Designing a minibinder against a GFA family protein

The target is a GFA family protein from a Rhodobiaceae bacterium.

Target sequence: MTHKGSCQCGAIAIEVTGEPALAAHCHCLDCQKSGGAGHLSFAFYPEAQVKVTGELTRYASKTDAGNMMTRSFCPVCGSRILGESDGVPGMTGVALGVLDESDDIAPAMSFYAKRLRKWDHLAEAIPAFDELPPRK

Starting binder sequence: QRYADLTPEEREQRLEMLRAIRRQFPDAGLEDLYMRLSVALGRPAEDYFVTEEMVDRVIRESQ

Here is the predicted structure of the unmutated complex.
Amino acid sequence: MTHKGSCQCGAIAIEVTGEPALAAHCHCLDCQKSGGAGHLSFAFYPEAQVKVTGELTRYASKTDAGNMMTRSFCPVCGSRILGESDGVPGMTGVALGVLDESDDIAPAMSFYAKRLRKWDHLAEAIPAFDELPPRK
Amino acid sequence: QRYADLTPEEREQRLEMLRAIRRQFPDAGLEDLYMRLSVALGRPAEDYFVTEEMVDRVIRESQ
């Protein structure tokens, strides 16, 4: 299967092939700030399944787990496109909102439900986790 | 208990994440579930004390 998408202005085109390894909603503060929203929704693919055309701008920051998270967006219109953590090398998260016909992709769970904003809502019928489990 | 460094709540959270994944990928075997959970956690699932026995339990529950 193939899903196509773009940023708002069209300068970035995306194509993903095959099934994602996972799709999820994330309510963490970084997702809220980077997306200007109450949460972001991603599907994660092996990087070989993701083709991006156009030039992305990247912002890298360290997560609480000590991993580097790189968030990629269109420099023209600001659309959030990718998220990649060095803790799971070779995996690329693609924002569901930029995939044009992606209703067949079903998130399995929601993360950081403790960060739920009063004006937002949790997805029904899937489990929500307040935070990630503690590391060793 | 052989995994004494996990509280019952910590163990249950990991099992619930695995169950959520298994519902979406009902044919996923042990290796596949480990990989998908690692994606969800953003690090190898072994770093969170997820064991083969926990994964096998979730697979058996859904058969």
């Amino acid at each position: 299967m193939t899903h196509k998408g773009s940023c708002q202005c069209g300068a970035i085109a995306i194509e993903v092939t095959g099934e994602p390894a996972l799709a999820a909603h994330c309510h963490c503060l970084d997702c809220q700030k980077s997306g200007g929203a109450g949460h972001l929704s991603f599907a994660f693919y092996p990087e070989a399944q993701v083709k991006v055309t156009g030039e992305l701008t990247r912002y890298a920051s360290k997560t609480d787990a000590g991993n580097m998270m790189t968030r990629s967006f269109c420099p023209v219109c600001g659309s959030r496109i990718l998220g990649e953590s060095d803790g799971v090398p070779g995996m690329t998260g693609v924002a569901l909102g930029v995939l044009d016909e992606s209703d067949d992709i079903a998130p399995a769970m929601s993360f950081y439900a403790k960060r739920l904003r009063k004006w937002d809502h949790l997805a029904e019928a899937i489990p929500a986790f307040d935070e990630l489990p503690p590391r060793k | 208990q052989r995994y004494a460094d996990l509280t019952p709540e910590e163990r249950e959270q990991r099992l619930e994440m695995l169950r959520a994944i298994r519902r979406q990928f009902p044919d996923a075997g042990l290796e596949d579930l480990y990989m998908r959970l690692s994606v969800a956690l953003g690090r190898p699932a072994e770093d969170y004390f997820v064991t083969e026995e926990m994964v096998d339990r979730v697979i058996r529950e859904s058969q």

Every structure here is modeled, and every verdict on binding is a prediction from a computed interface score, not a measurement.

1. What happens when the edit R36V puts valine in the binder's second helix? Predicted affinity decreases sharply. Arg36 lies against the target's Ala21 and hydrogen-bonds to the backbone of Pro20 and Ala21, whereas the valine variant cannot be placed on the target with confidence. Valine's short side chain offers no hydrogen bonds, so the change probably removes an anchor. The starting sequence remains the working design.

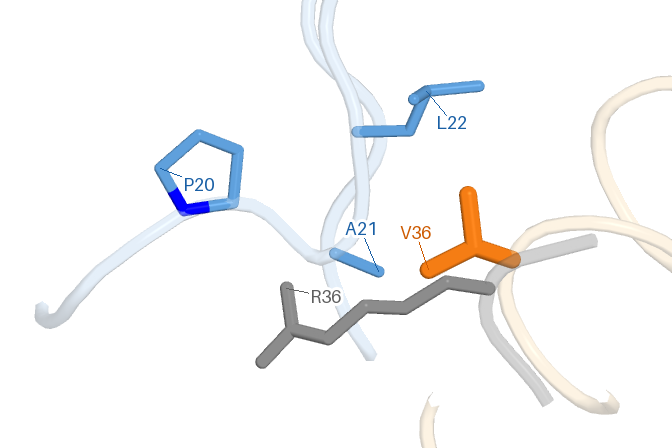
R36V, laid onto the earlier design's pose, near target Pro20, Ala21 and Leu22, with the old side chain gray, the new one orange and target residues blue. In every panel, a dashed line is a polar contact in that particular model; the discussion ignores those that don't recur across predictions.

2. How do R14V and Q24R, both in the first helix, fare together? Predicted affinity increases. Val14 gives up arginine's hydrogen bond to the backbone of target Pro134 and only grazes Pro133. Arg24 keeps glutamine's contact with target Ala108 and also reaches Ala106, hydrogen-bonding to its backbone. That longer reach plausibly helps, though the edits cannot be credited separately. Both enter the working design.

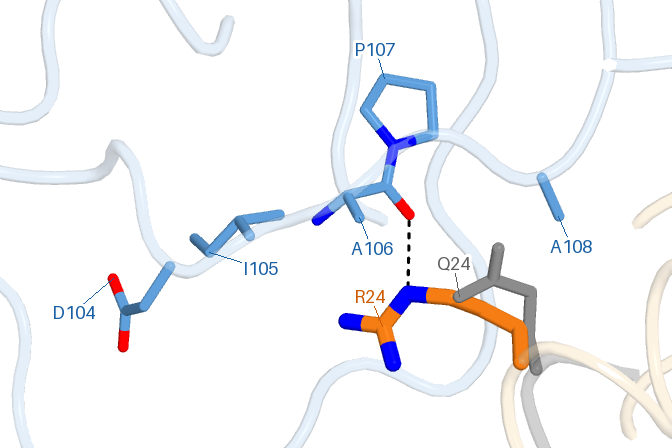
Q24R beside target residues Asp104 through Ala108.

3. What about R36I in the second helix, with Y48D in the loop that follows? The variant is far inferior by the score, and its placement is uncertain. Isoleucine cannot make Arg36's bonds to the target backbone, and aspartate lacks the ring with which Tyr48 rests on target Pro133. The earlier valine result suggests that losing Arg36 could be enough. Neither edit is kept.

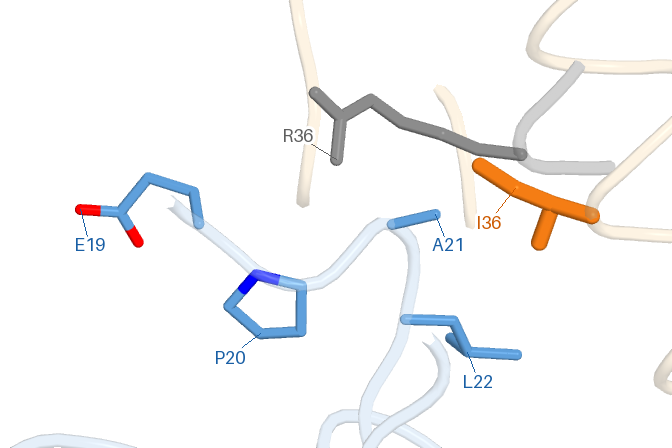
R36I beside target Glu19, Pro20, Ala21 and Leu22.

4. Does D27N, in the loop between the first two helices, make a difference? Predicted affinity is essentially unchanged. Neither aspartate nor asparagine holds a steady contact with the target, so this charge seems to matter little. Asp27 stays.

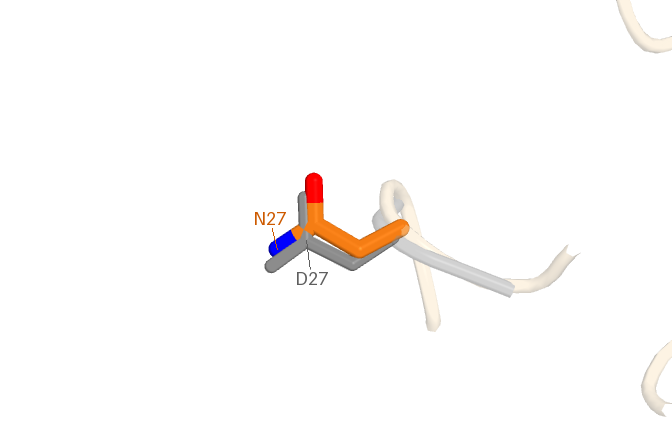
D27N, with no target residue close enough to draw.

5. What does V55I do in the third helix? The variant is about level by the score. Neither side chain engages the target. Contacts shift elsewhere, with binder Glu10 trading a salt bridge to target Lys136 for contact with Leu132, but no net benefit appears. The working design is unchanged.

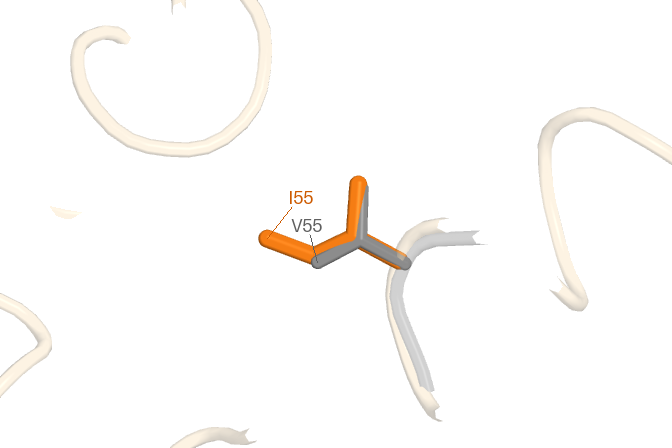
V55I, with no target residue within drawing range.

6. How does the binder respond to L41A at the end of the second helix and R43Q in the next loop? Predicted affinity decreases. Ala41 still meets target Pro133, but has less nonpolar surface to offer than leucine. Gln43 stays against target Arg135, removes a close pairing of positive charges and hydrogen-bonds to the backbone of Pro134. That looks favorable, so the smaller residue at 41 may be the cost, although the pair leaves this unresolved. Both edits are dropped.

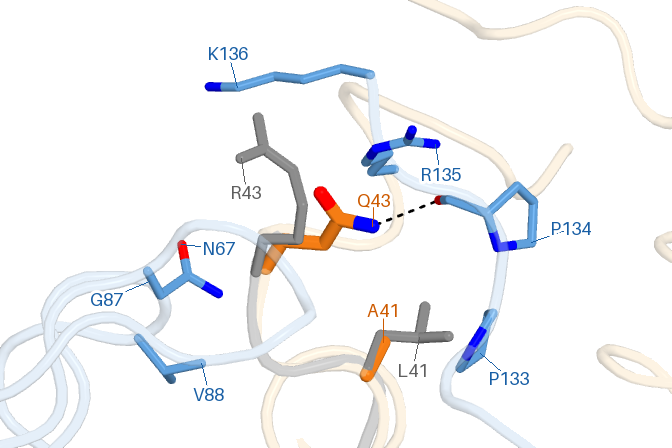
R43Q and L41A among target Asn67, Gly87, Val88 and Pro133 through Lys136.

7. What follows from A20F in the first helix? Predicted affinity decreases steeply. Ala20 sits against target Pro127, and phenylalanine touches both Pro127 and Ala108. Along the same helix, however, Glu10 loses its salt bridge to target Lys136, Gln13 leaves Pro133 and Glu16 leaves Pro127. The ring probably disturbs how the whole helix is seated, so Ala20 is retained.

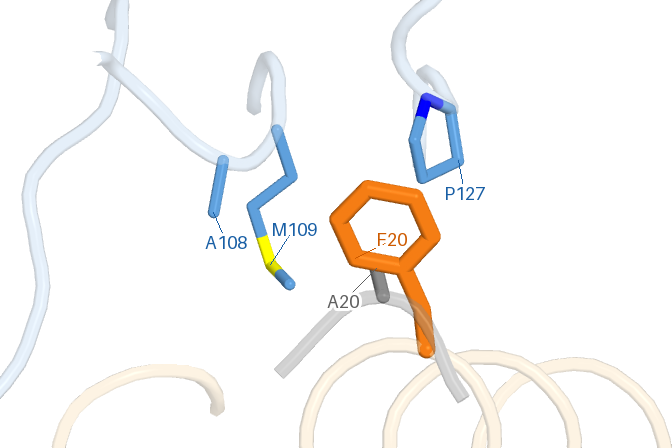
A20F beside target Ala108, Met109 and Pro127.

8. What is the effect of L30Q in the second helix together with R43G in the following loop? This variant is superior by the score. Position 30 has no lasting target contact before or after. Gly43 only brushes target Gly87 and Val88, and the positive charge next to target Arg135 is gone. Further along the binder loop, Tyr48 settles against Arg135, Phe49 meets Lys136, and Asp47 forms a backbone-to-backbone hydrogen bond with Lys136. Less repulsion and a more flexible loop may explain the gain, though Gln30 could contribute. Both edits are carried forward.

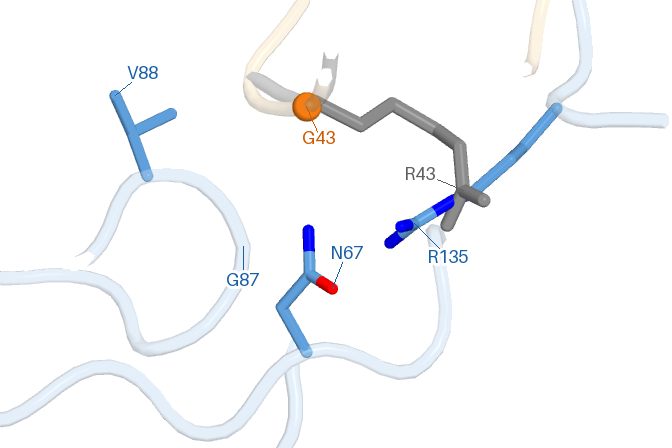
R43G near target Asn67, Gly87, Val88 and Arg135.

9. What does V55I in the third helix do on this new background? Predicted affinity increases. Position 55 still makes no steady contact with the target, and the contacts do not explain the gain. Since the same edit was neutral earlier, any benefit may depend on the surrounding sequence. Ile55 joins the working design.

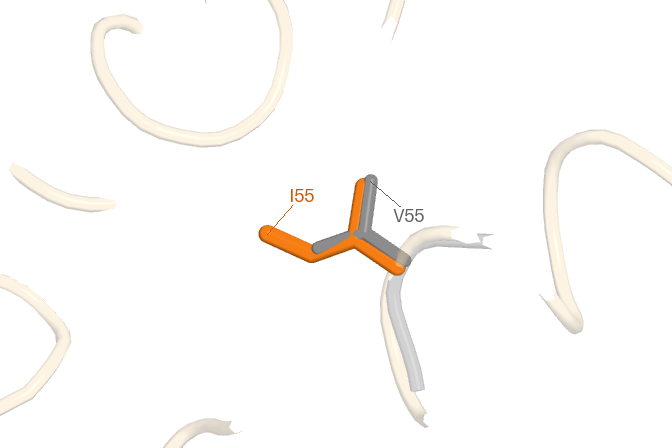
V55I, with no target residue near enough to show.

10. Where do R36H and L41F, both in the second helix, leave the design? It is much inferior by the score. In the working design, Arg36 adds a salt bridge with target Glu19 to its backbone bonds. Histidine, shorter and mostly neutral, keeps the contact and bond with Ala21 but loses Glu19 and Pro20. Phe41 touches target Leu132 as well as Pro133, while binder Met17 loses Met109 and Pro133 and meets Phe111. A weaker anchor and crowding could both be involved, and neither edit is adopted.

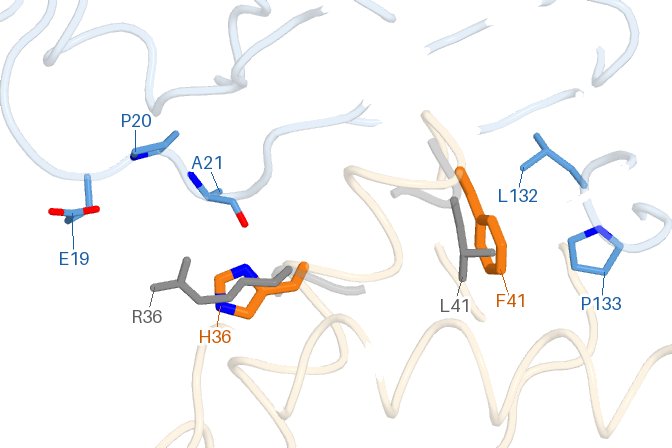
R36H and L41F with target Glu19, Pro20, Ala21, Leu132 and Pro133.

11. What comes of Q13E in the first helix and F25N in the loop after it? Predicted affinity holds about steady. Gln13 rests on target Phe129 and Pro133 and hydrogen-bonds to the backbone of Glu131, while glutamate just skims Phe129. Phe25 covers target Glu19, Ala21 and Leu22, whereas asparagine makes no persistent contact. These contacts appear dispensable, though the model does not show why. The working design stays as it is.

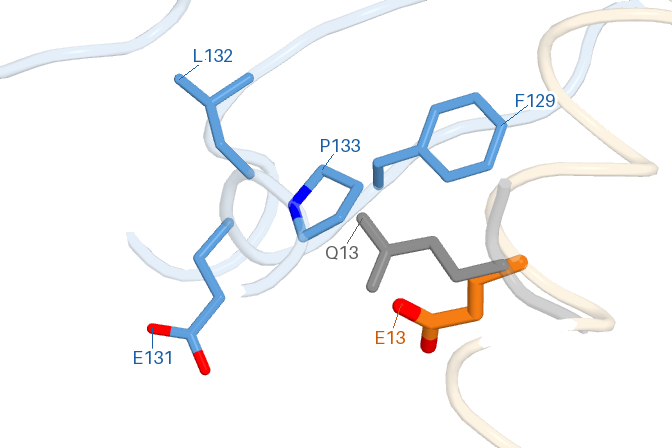
Q13E beside target Phe129, Glu131, Leu132 and Pro133.

12. How does tyrosine serve in the second helix, as R36Y? Predicted affinity decreases by a wide margin. Tyr36 still lies against target Ala21, but arginine's salt bridge and backbone bonds are gone. Binder Arg24 picks up Glu19 instead, without making up the loss. With the other replacements at 36, this suggests the site needs a long, positive hydrogen-bond donor, and that bulk alone falls short. Arg36 stays.

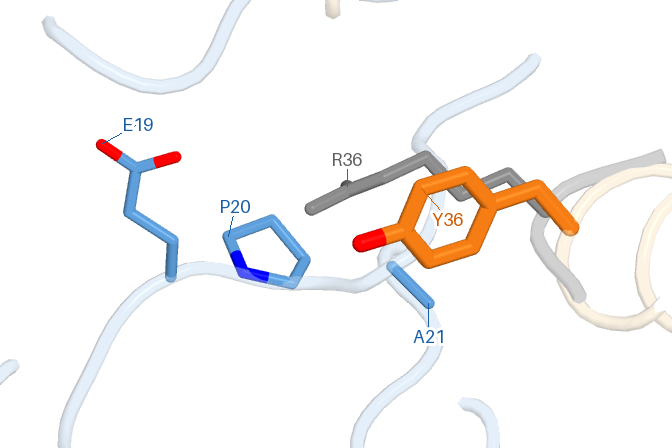
R36Y beside target Glu19, Pro20 and Ala21.

13. What do R24K in the first helix and G43R in the loop after the second bring? The pair is far inferior by the score. Arg24 hydrogen-bonds to the backbone of target Ala106 and Pro107, while lysine keeps only the contact with Ala108. Arg43 again puts a positive charge beside target Arg135. Lost bonds and renewed repulsion are both plausible causes, and their shares are unknown. Neither edit is kept.

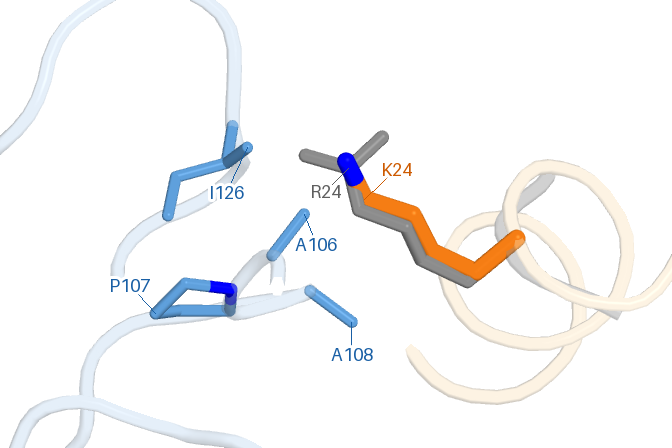
R24K near target Ala106, Pro107, Ala108 and Ile126.

14. Do G42E and D47Q, both in the loop after the second helix, change the picture? The score puts the variant roughly level. Position 42 keeps its hydrogen bond to target Asn67, and position 47 keeps its bond to Lys136. Both use the binder's backbone, which probably explains why the side chains can change. Gly42 and Asp47 remain.

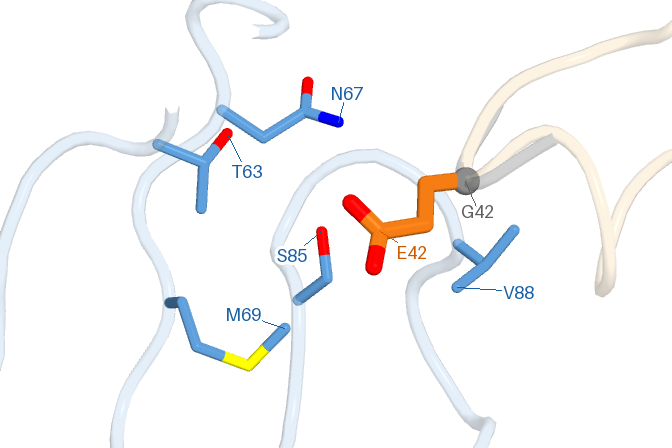
G42E near target Thr63, Asn67, Met69, Ser85 and Val88.

15. What happens with A40K in the second helix and Y48F in the following loop? Predicted affinity decreases greatly, and no reliable binding arrangement emerges. In the working design, Ala40 sits against target Phe111 and Tyr48 against Arg135. A long, charged lysine seems a poor match for a close aromatic contact, while phenylalanine only removes a hydroxyl, but this variant cannot separate the two. Both are discarded.

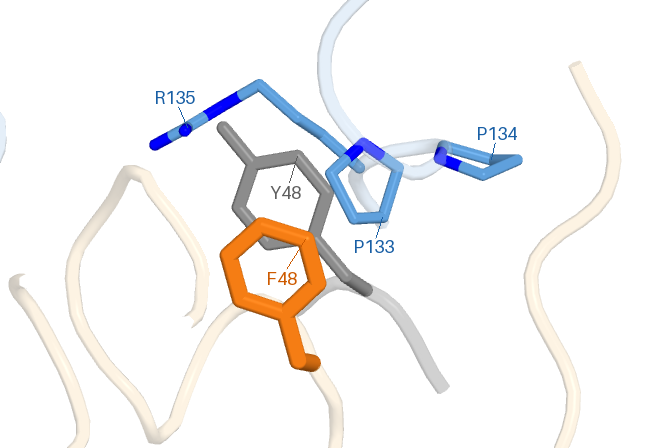
Y48F beside target Pro133, Pro134 and Arg135.

16. And if the loop edit Y48F comes with M35Q in the second helix? Predicted affinity hardly moves. Phe48 lies against target Arg135 as tyrosine does, so the ring seems sufficient, which points to Lys40 as the likelier cause of the previous drop. Gln35 loses methionine's contacts with target Ala21 and Met91 at no evident cost. The working design keeps Met35 and Tyr48.

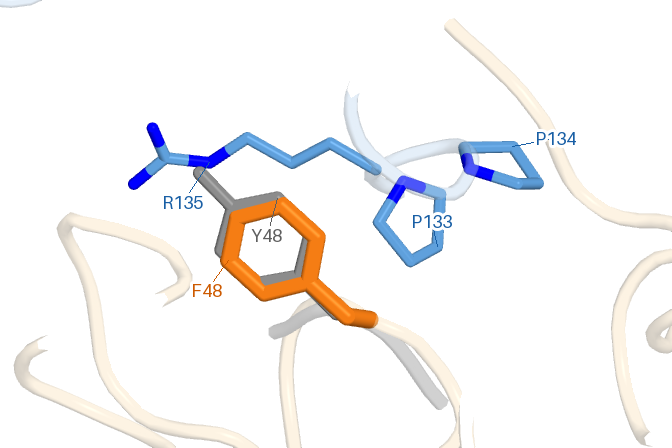
Y48F with target Pro133, Pro134 and Arg135 drawn.

17. How do G43N and E46A fare in the loop after the second helix? They are markedly inferior by the score. Asn43 gains a backbone-to-backbone hydrogen bond with target Gly87, but Ala46 loses the bond that glutamate's backbone makes to Lys136. Binder Arg2, Leu6 and Glu10 also come away from target Pro134. The loop may have shifted on losing glycine's flexibility or glutamate's charge. Neither edit is retained.

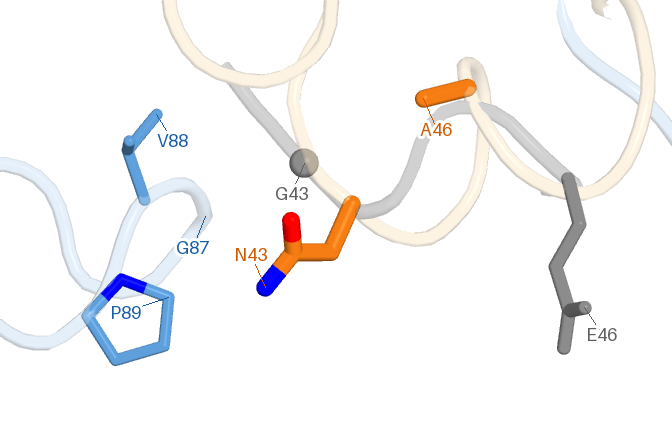
G43N and E46A with target Gly87, Val88 and Pro89.

18. What results from F25N in the loop after the first helix and E46D in the loop after the second? Predicted affinity stays about the same. Asn25 again gives up the ring's contacts with target Glu19, Ala21 and Leu22, supporting the idea that they add little. Asp46 preserves both the negative charge and the backbone bond to target Lys136. The working design is unchanged.

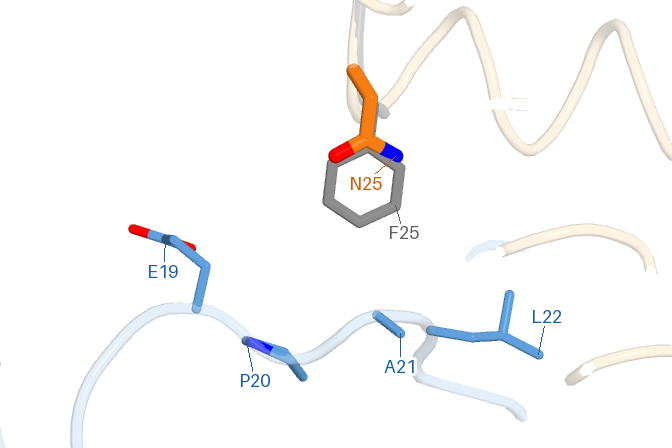
F25N beside target Glu19, Pro20, Ala21 and Leu22.

The best design overall is variant 9, carrying R14V, Q24R, L30Q, R43G and V55I. It is far superior to the start by the score, and its interface is predicted with confidence.

Final binder sequence: QRYADLTPEEREQVLEMLRAIRRRFPDAGQEDLYMRLSVALGGPAEDYFVTEEMIDRVIRESQ

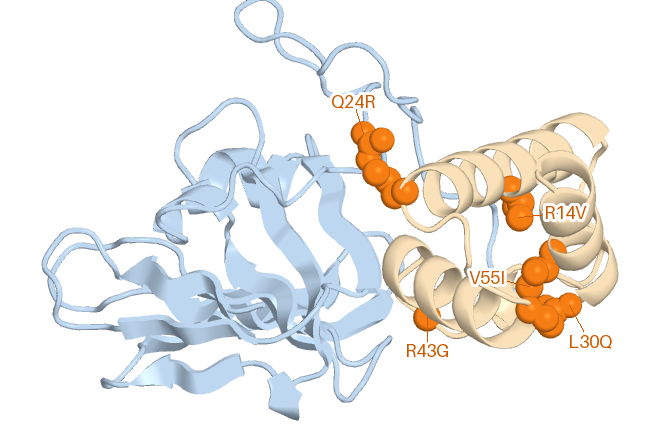
The final complex, with the target pale blue, the binder pale orange and side chains that differ from the start as orange spheres.

So what does this target want from a binder? The predictions most clearly favor arginine at binder position 36, bonding to target Glu19 and the backbone of Pro20 and Ala21. They also favor arginine at 24, reaching the backbone of Ala106 and Pro107, although that evidence comes from paired edits. Small residues suit position 20 against target Pro127 and probably 40 against Phe111. Binder Met17, Ile21, Val39 and Leu41 supply nonpolar contacts, though the first three go untested and Leu41 changes only in pairs.

In the loop facing the target's C-terminal tail, the predictions lean toward glycine at 43, an acidic residue at 46 and an aromatic ring at 48. Isoleucine at 55 helps in one background for unclear reasons, while positions 13, 25, 27, 35, 42 and 47 tolerate the changes tried. The predictions argue against replacing Arg36, adding bulk at 20 and, less certainly, placing lysine at 40 or a positive charge at 43 beside target Arg135.